# A nanobody at the carrier domain of LepA

The starting design is a 119-residue nanobody modelled against the carrier domain of the hybrid PKS-NRPS synthetase LepA from Aspergillus flavus. All structures and outcomes here are computed rather than measured, and real binding may differ.

Target sequence: EGTDVLLRCFAAKLEAMLSLATNSVNVNMPLLDIGVDSLLAVEIRQWFLTKLYVDIPVLKVLSGDTVVEICAEAIQKF

Starting design: QVQLQESGGGLVQAGGSLRLSCAASGITISGKLVAWYRQTPGKQRERIAIITIGGKAYYVDSVKGRFTISRDDAKNTMYLQMNSLIPEDTAVYYCNLIEATDYDAINFWGRGTQVTVSS

The predicted pose of the binder on its target:
Amino acid sequence: EGTDVLLRCFAAKLEAMLSLATNSVNVNMPLLDIGVDSLLAVEIRQWFLTKLYVDIPVLKVLSGDTVVEICAEAIQKF
Amino acid sequence: QVQLQESGGGLVQAGGSLRLSCAASGITISGKLVAWYRQTPGKQRERIAIITIGGKAYYVDSVKGRFTISRDDAKNTMYLQMNSLIPEDTAVYYCNLIEATDYDAINFWGRGTQVTVSS
Repeated sequence: EGTDVLLRCFAAKLEAMLSLATNSVNVNMPLLDIGVDSLLAVEIRQWFLTKLYVDIPVLKVLSGDTVVEICAEAIQKF
Repeated sequence: QVQLQESGGGLVQAGGSLRLSCAASGITISGKLVAWYRQTPGKQRERIAIITIGGKAYYVDSVKGRFTISRDDAKNTMYLQMNSLIPEDTAVYYCNLIEATDYDAINFWGRGTQVTVSS
């Protein structure tokens, strides 16, 4: 479904930004545990704005949410 | 003027404990994220612990179960309790305060405190 496609795309984006191995991101892991910091949080906000035209605020990216939770919010706002 | 001042660093034997403190002045820590980083010579600064605005703490695997980050907003101070120290924990430790909005994040950094763990 569309959720699965978004999860894979966002996970791949995180892998690229953090120089992680392909398919290494666990989508049930908090973004903070994956290694997202404040600079990446701004880039992640911009990624959602440009790809989906949805605003996922920097505060939300840094909230402790997982990849799944962030993607669920993005779909809700889509 | 914003200042973050770390204290509590020093020399400790392997297996020992230290408690780092970081007192903030010129800014309140309430409503902000608090984090600890460390840096060894020749390596990039690594975030080892963070507390979100919601109060949840997150740790890198190398310190999970041994380190505990905490905050006392009334005292405008954040802490790192470091137990079961090993020589690999030797580093300069920096406190970090993150003022995040919907649009950006502003980082404030302490000057760092040396922790040296001897075998």

Numbering runs sequentially along each chain, with no antibody scheme applied. In the binder's CDR2 loop, Ile50 rests against target Leu32, Thr52 meets target Ser63, and Tyr58 covers target Pro30, Leu32, Asp33 and Gly64. Framework Arg47 hydrogen-bonds to the backbone of target Leu32 and Val36, while Leu33 in CDR1 touches target Leu62.

CDR3 runs alongside target Pro57, Val58 and Leu59, pairing backbone to backbone through Thr101 and Asp102. It also reaches target Ser38 and Arg45 on a helix.

## CDR1, CDR2 and the helix-facing side of CDR3

Consider L33P/Y59F, which is predicted to worsen binding greatly. Binder Leu33 originally lies against target Leu62, and binder Tyr59 only grazes target Asp33. The variant cannot be placed reliably on the target. Proline may remove a hydrophobic contact and distort the backbone, but the two substitutions are not tested apart. The starting design remains the current lead.

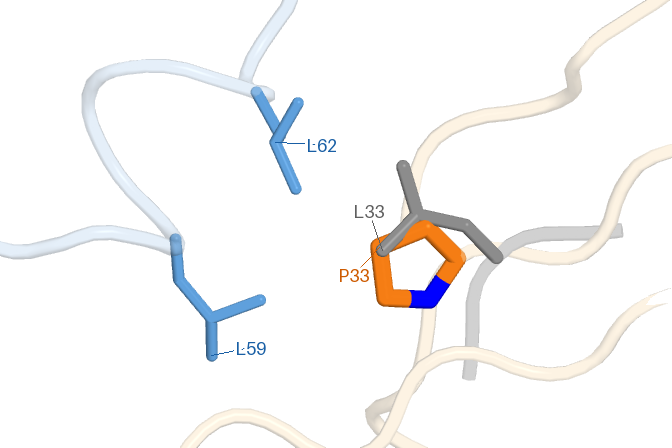
L33P beside target Leu59 and Leu62, with the old side chain in gray, the new one in orange and target residues in blue. Dashes in these pictures mark polar contacts in a single prediction; only those that persist from model to model count as bonds in the text.

A105Y, when placed in the current lead, shifts predicted binding unfavorably. Alanine sits against target Ser38, and tyrosine extends that contact to target Leu39 and Val42. Touching more of a helix need not help: the ring may be too bulky for CDR3 to settle comfortably.

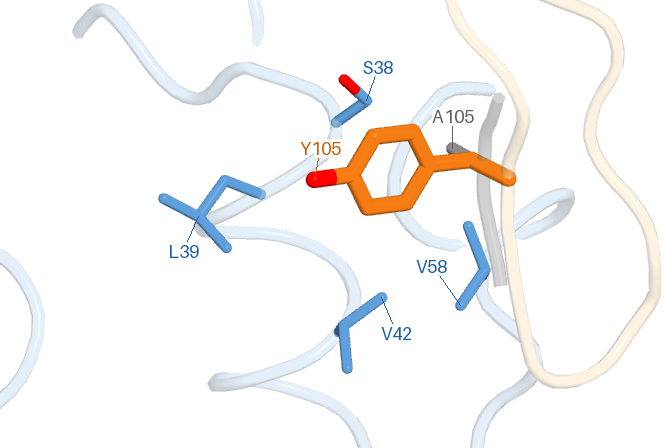
A105Y with target Ser38, Leu39, Val42 and Val58.

On this prediction, Y58D/Y103R would make binding weaker. Asp58 gives up the tyrosine's broad contact and its hydrogen bond to the backbone of target Gly64, and brings a negative charge near target Asp33. Arg103 lies against target Arg45 as tyrosine does, but now two positive charges meet. Either repulsion could contribute.

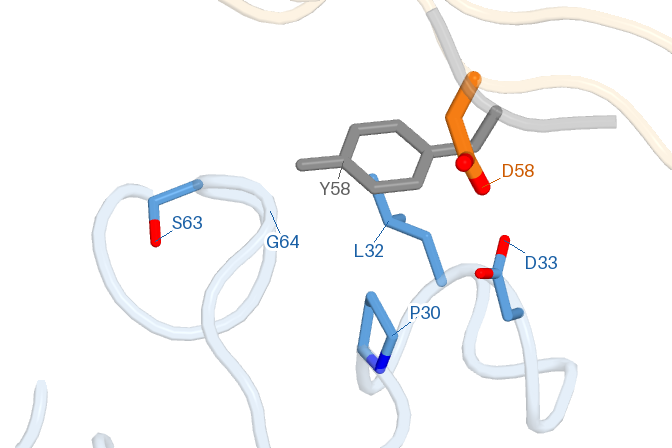
Y58D with target Pro30, Leu32, Asp33 and Gly64.

With T52L, the binder is expected to hold the target far less tightly. The small, polar threonine fits against target Ser63, whereas the leucine variant has no dependable bound arrangement. A longer, wholly nonpolar side chain probably crowds this target loop.

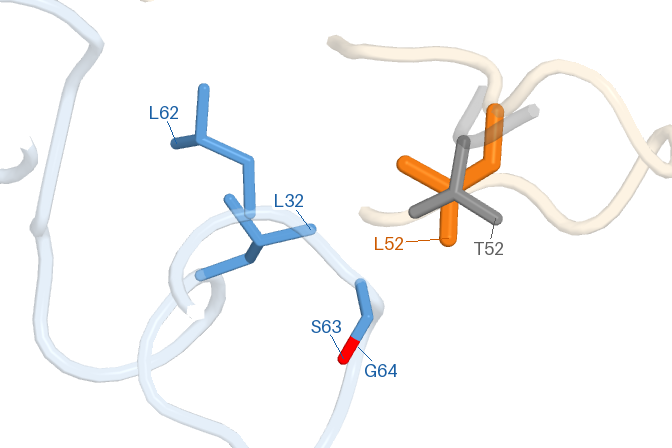
T52L near target Leu32, Leu62, Ser63 and Gly64.

A105F sharply weakens predicted binding. A rigid ring replaces the methyl group beside target Ser38, and the binder's position becomes uncertain. Crowding would fit both this result and A105Y, although the contacts do not explain why phenylalanine fares worse.

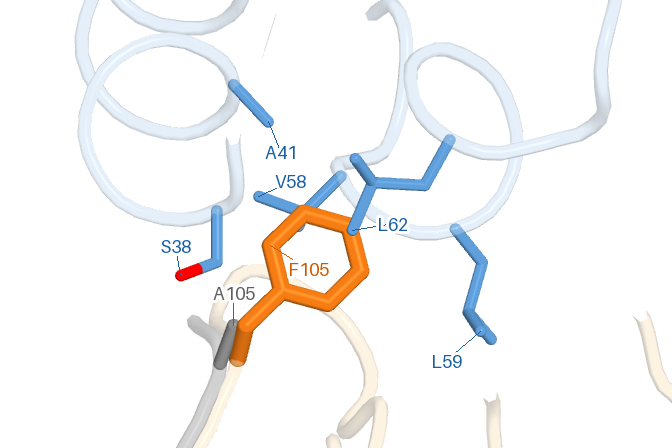
A105F laid onto the earlier design's pose, near target Ser38, Ala41 and Val58.

What Y58M/N107Q produces in the model is essentially unaltered binding. Methionine keeps contact with target Pro30 and Leu32 but lets go of target Asp33 and Gly64. Glutamine retains the asparagine's hydrogen bond to target Ser38 and adds packing there. Both substitutions may be harmless, or a loss may offset a gain. Neither is carried forward.

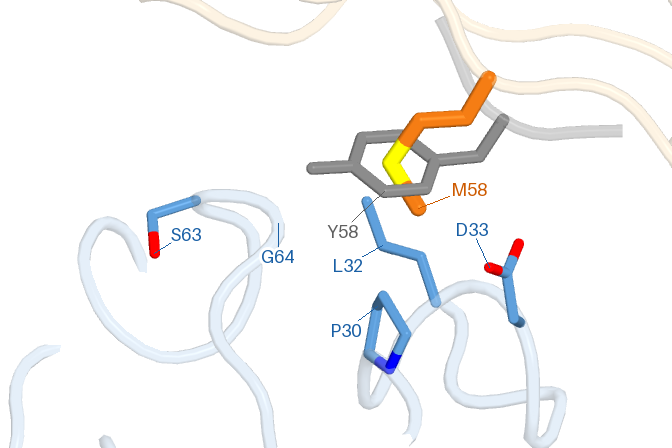
Y58M with target Pro30, Leu32, Asp33 and Gly64.

## CDR3 around target Val58 and Leu59

Consider A100I, which worsens computed binding by a wide margin. Ala100 nestles against target Leu59, just before the paired backbones, and with isoleucine no clear docking position emerges. Its branched bulk may hold the chains too far apart to hydrogen-bond.

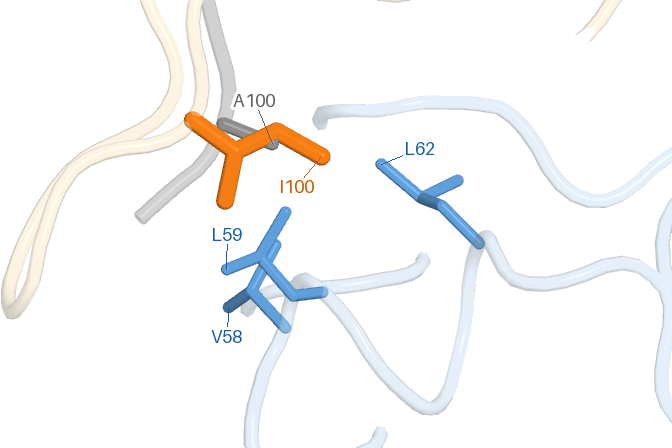
A100I laid onto the earlier design's pose, with target Val58, Leu59 and Leu62.

A105L, placed in the current lead, shifts predicted binding very unfavorably. The alanine's contact with target Ser38 gives way to a poorly defined complex. Since an aliphatic side chain loses here as the aromatic ones do, size is the likely common problem.

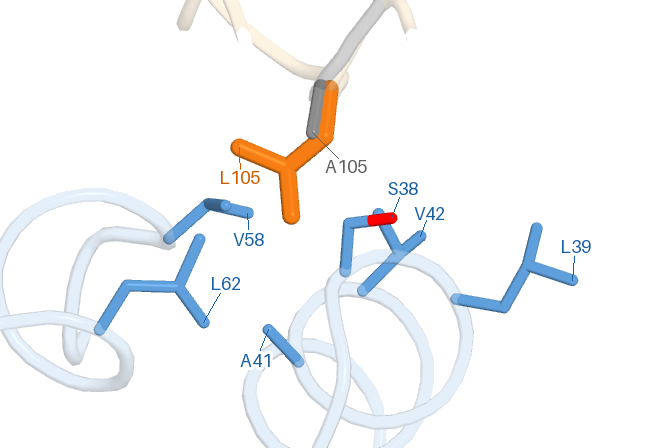
A105L laid onto the earlier design's pose, near target Ser38, Leu39, Ala41 and Val42.

On this prediction, D102F would weaken binding. Phenylalanine preserves the contact with target Pro57 and the backbone bond to target Val58, and also reaches target Asp55. However, the hydrogen bond from its own backbone to target Arg45 disappears. That bond, or a negative charge near the arginine, may be worth more than the added surface.

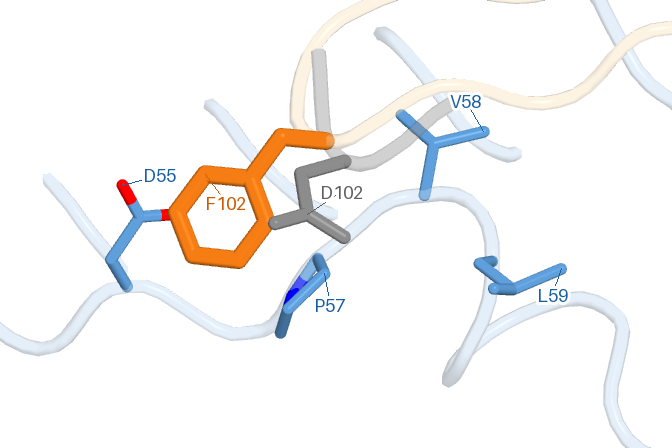
D102F with target Asp55, Pro57, Val58 and Leu59.

With T101I, the modelled binder appears to bind far less tightly. Thr101 bonds to target Leu59 backbone to backbone, which isoleucine could do in principle, yet the variant finds no convincing placement. The threonine's hydroxyl or smaller size may help shape the loop for that bond.

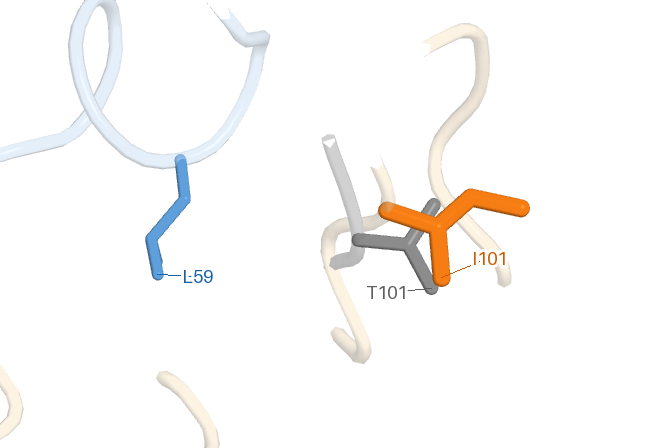
T101I beside target Leu59.

## The CDR2 face and its CDR3 partners

I50L/Y103W weakens predicted binding. Leu50 still meets target Leu32, but tryptophan only brushes target Val42, Arg45 and Val58, where tyrosine rests against the arginine. The looser ring contact is a plausible cause, though the altered branching at position 50 could also matter.

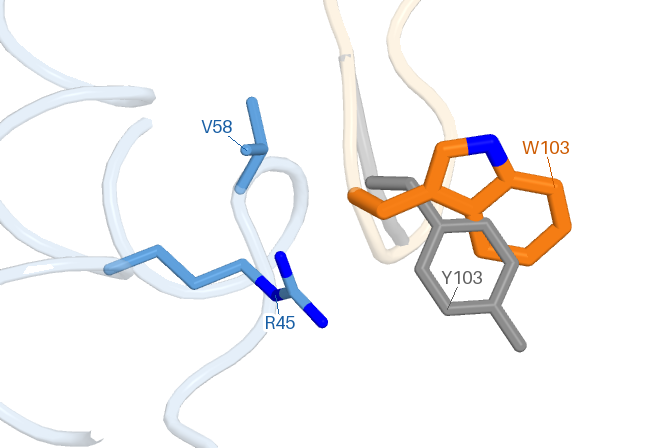
Y103W with target Arg45 and Val58.

What Y58L/T101V produces is much weaker predicted binding. The complex is too uncertain to show what becomes of the tyrosine's contacts around target Leu32 or the threonine's bond to target Leu59. Valine resembles threonine in size but lacks its hydroxyl, which echoes T101I. Losing the ring at position 58 is another possible cause.

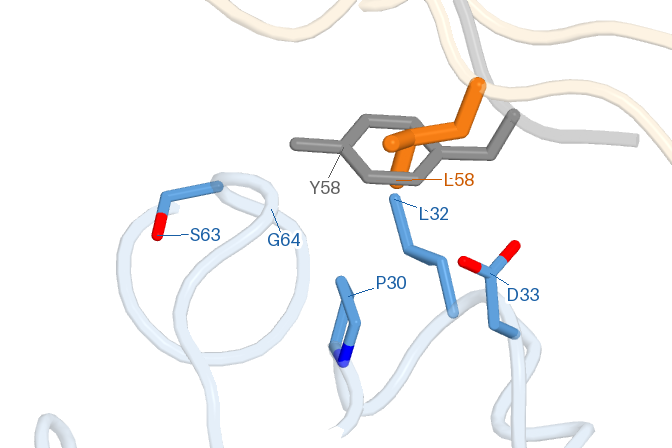
Y58L with target Pro30, Leu32, Asp33 and Gly64.

Consider Y58N, which is expected to worsen binding. Asparagine still touches target Leu32 and makes a hydrogen bond to target Asp33, but it loses target Pro30 and Gly64. An exposed hydrogen bond competes with water and probably cannot repay the lost coverage.

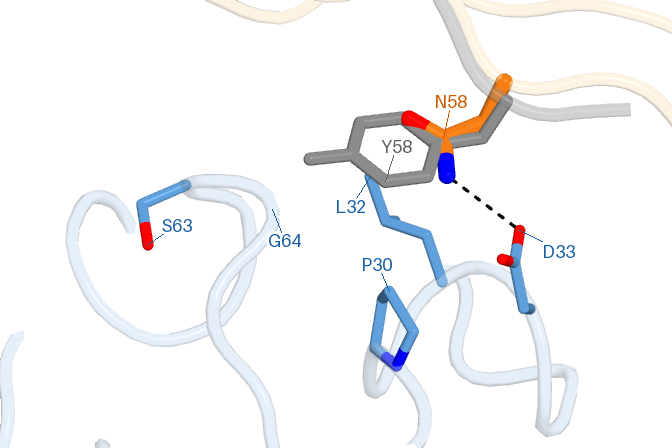
Y58N with target Pro30, Leu32, Asp33 and Gly64.

Y58R, introduced into the current lead, also shifts computed binding unfavorably. Arginine lies along target Pro30 and Leu32 and forms a salt bridge with target Asp33, while contact with target Gly64 is lost. Even a complementary charge seems less useful on this patch than a broad, largely nonpolar side chain.

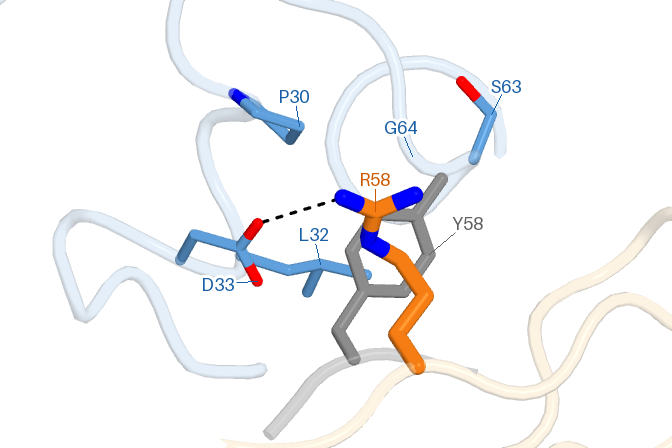
Y58R with target Pro30, Leu32, Asp33 and Gly64.

On this prediction, I53F would make binding weaker. Isoleucine hardly reaches target Leu59, and phenylalanine makes full contact with it. Meanwhile, binder Thr52 separates from target Ser63, suggesting that the ring gains its contact by displacing part of CDR2.

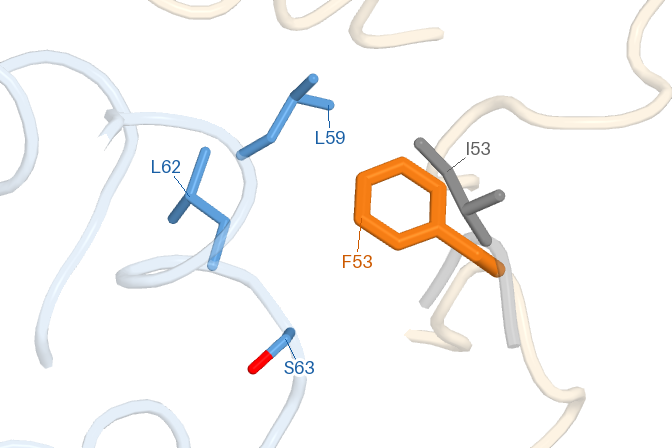
I53F near target Leu59, Leu62 and Ser63.

With I50W/Y103M, the binder is predicted to bind much less tightly. Ile50 originally meets target Leu32 and Tyr103 meets target Arg45, but the variant has no trustworthy bound position. Tryptophan may overfill the first site, and methionine lacks a flat ring for the second. Their shares of the loss are unknown.

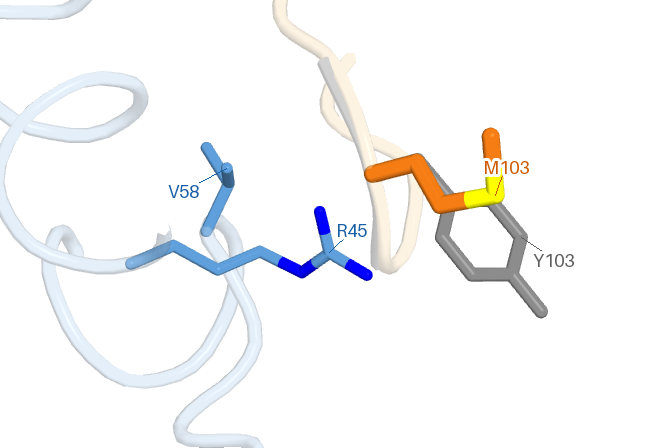
Y103M with target Arg45 and Val58.

## Around target Val42, Asp33 and Ser38

D104G improves predicted binding and becomes the current lead. Aspartate and glycine both merely skim target Val42 and Val58, so the local contacts do not explain the gain. Elsewhere, target Asp33 gains a backbone hydrogen bond with binder Tyr59 and a salt bridge with binder Lys64, while binder Tyr58 loses its bond to target Gly64. Glycine's backbone freedom, or the removal of a charge, may let the binder settle differently.

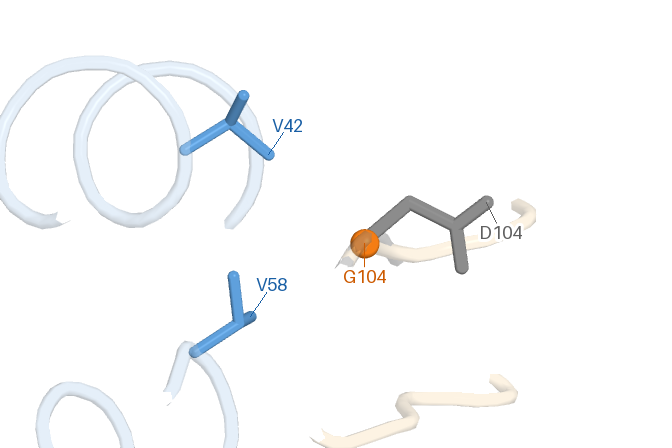
D104G with target Val42 and Val58.

What G31N/Y58F produces on top of D104G is tighter predicted binding, and both substitutions are kept. Binder position 31 makes no lasting target contact before or after. Phe58 covers the same target residues as tyrosine, namely Pro30, Leu32, Asp33 and Gly64, so the hydroxyl looks dispensable. The new links from binder Tyr59 and Lys64 to target Asp33 vanish, suggesting that they are not essential. The contacts offer no clear reason for the gain, and neither substitution can be credited alone.

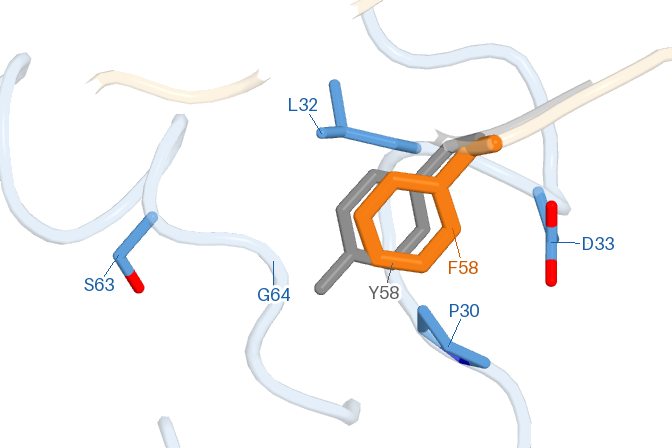
Y58F with target Pro30, Leu32, Asp33 and Gly64.

Consider N107D, which is predicted to improve binding and joins the current lead. Both side chains hydrogen-bond to target Ser38. Aspartate has nearly the shape of asparagine, but its charged carboxylate may accept that bond more strongly without needing extra room.

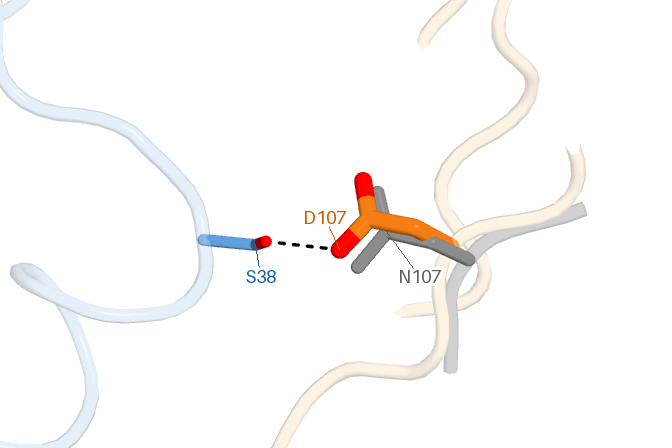
N107D beside target Ser38.

## The interface as a whole

The best design carries G31N/Y58F/D104G/N107D. Its predicted binding is far better than that of the starting design, and its interface is modelled with confidence.

Final design: QVQLQESGGGLVQAGGSLRLSCAASGITISNKLVAWYRQTPGKQRERIAIITIGGKAFYVDSVKGRFTISRDDAKNTMYLQMNSLIPEDTAVYYCNLIEATDYGAIDFWGRGTQVTVSS

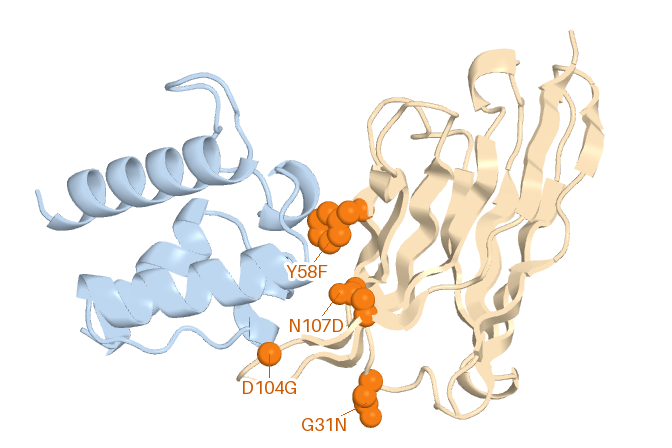
The final complex, with the target in pale blue, the binder in pale orange and the side chains that differ from the start as orange spheres.

The predictions favor a binder that covers the patch around target Leu32 with nonpolar side chains and meets nearby backbone with hydrogen bonds. Ile50 and Phe58 supply the cover, with the ring also reaching target Pro30 and Gly64. Arg47 bonds to the backbone of target Leu32 and Val36, and a compact Thr52 fits against target Ser63.

In CDR3, they favor a small Ala100 against target Leu59, followed by Thr101 and Asp102 pairing with the backbone of target Leu59 and Val58. Glycine is preferred to aspartate at position 104, and aspartate to asparagine at 107 as the partner for target Ser38.

The predictions argue against extra bulk at binder positions 52, 53, 100 and 105, against large nonpolar replacements at 101 and 102, and against trading the ring at 58 for a polar or charged side chain. Like charges beside target Asp33 or Arg45 are also suspect, though they are only tested together. On this target, predicted gains come with modest changes that preserve the fit, while enlarging a side chain to reach more surface repeatedly loses ground.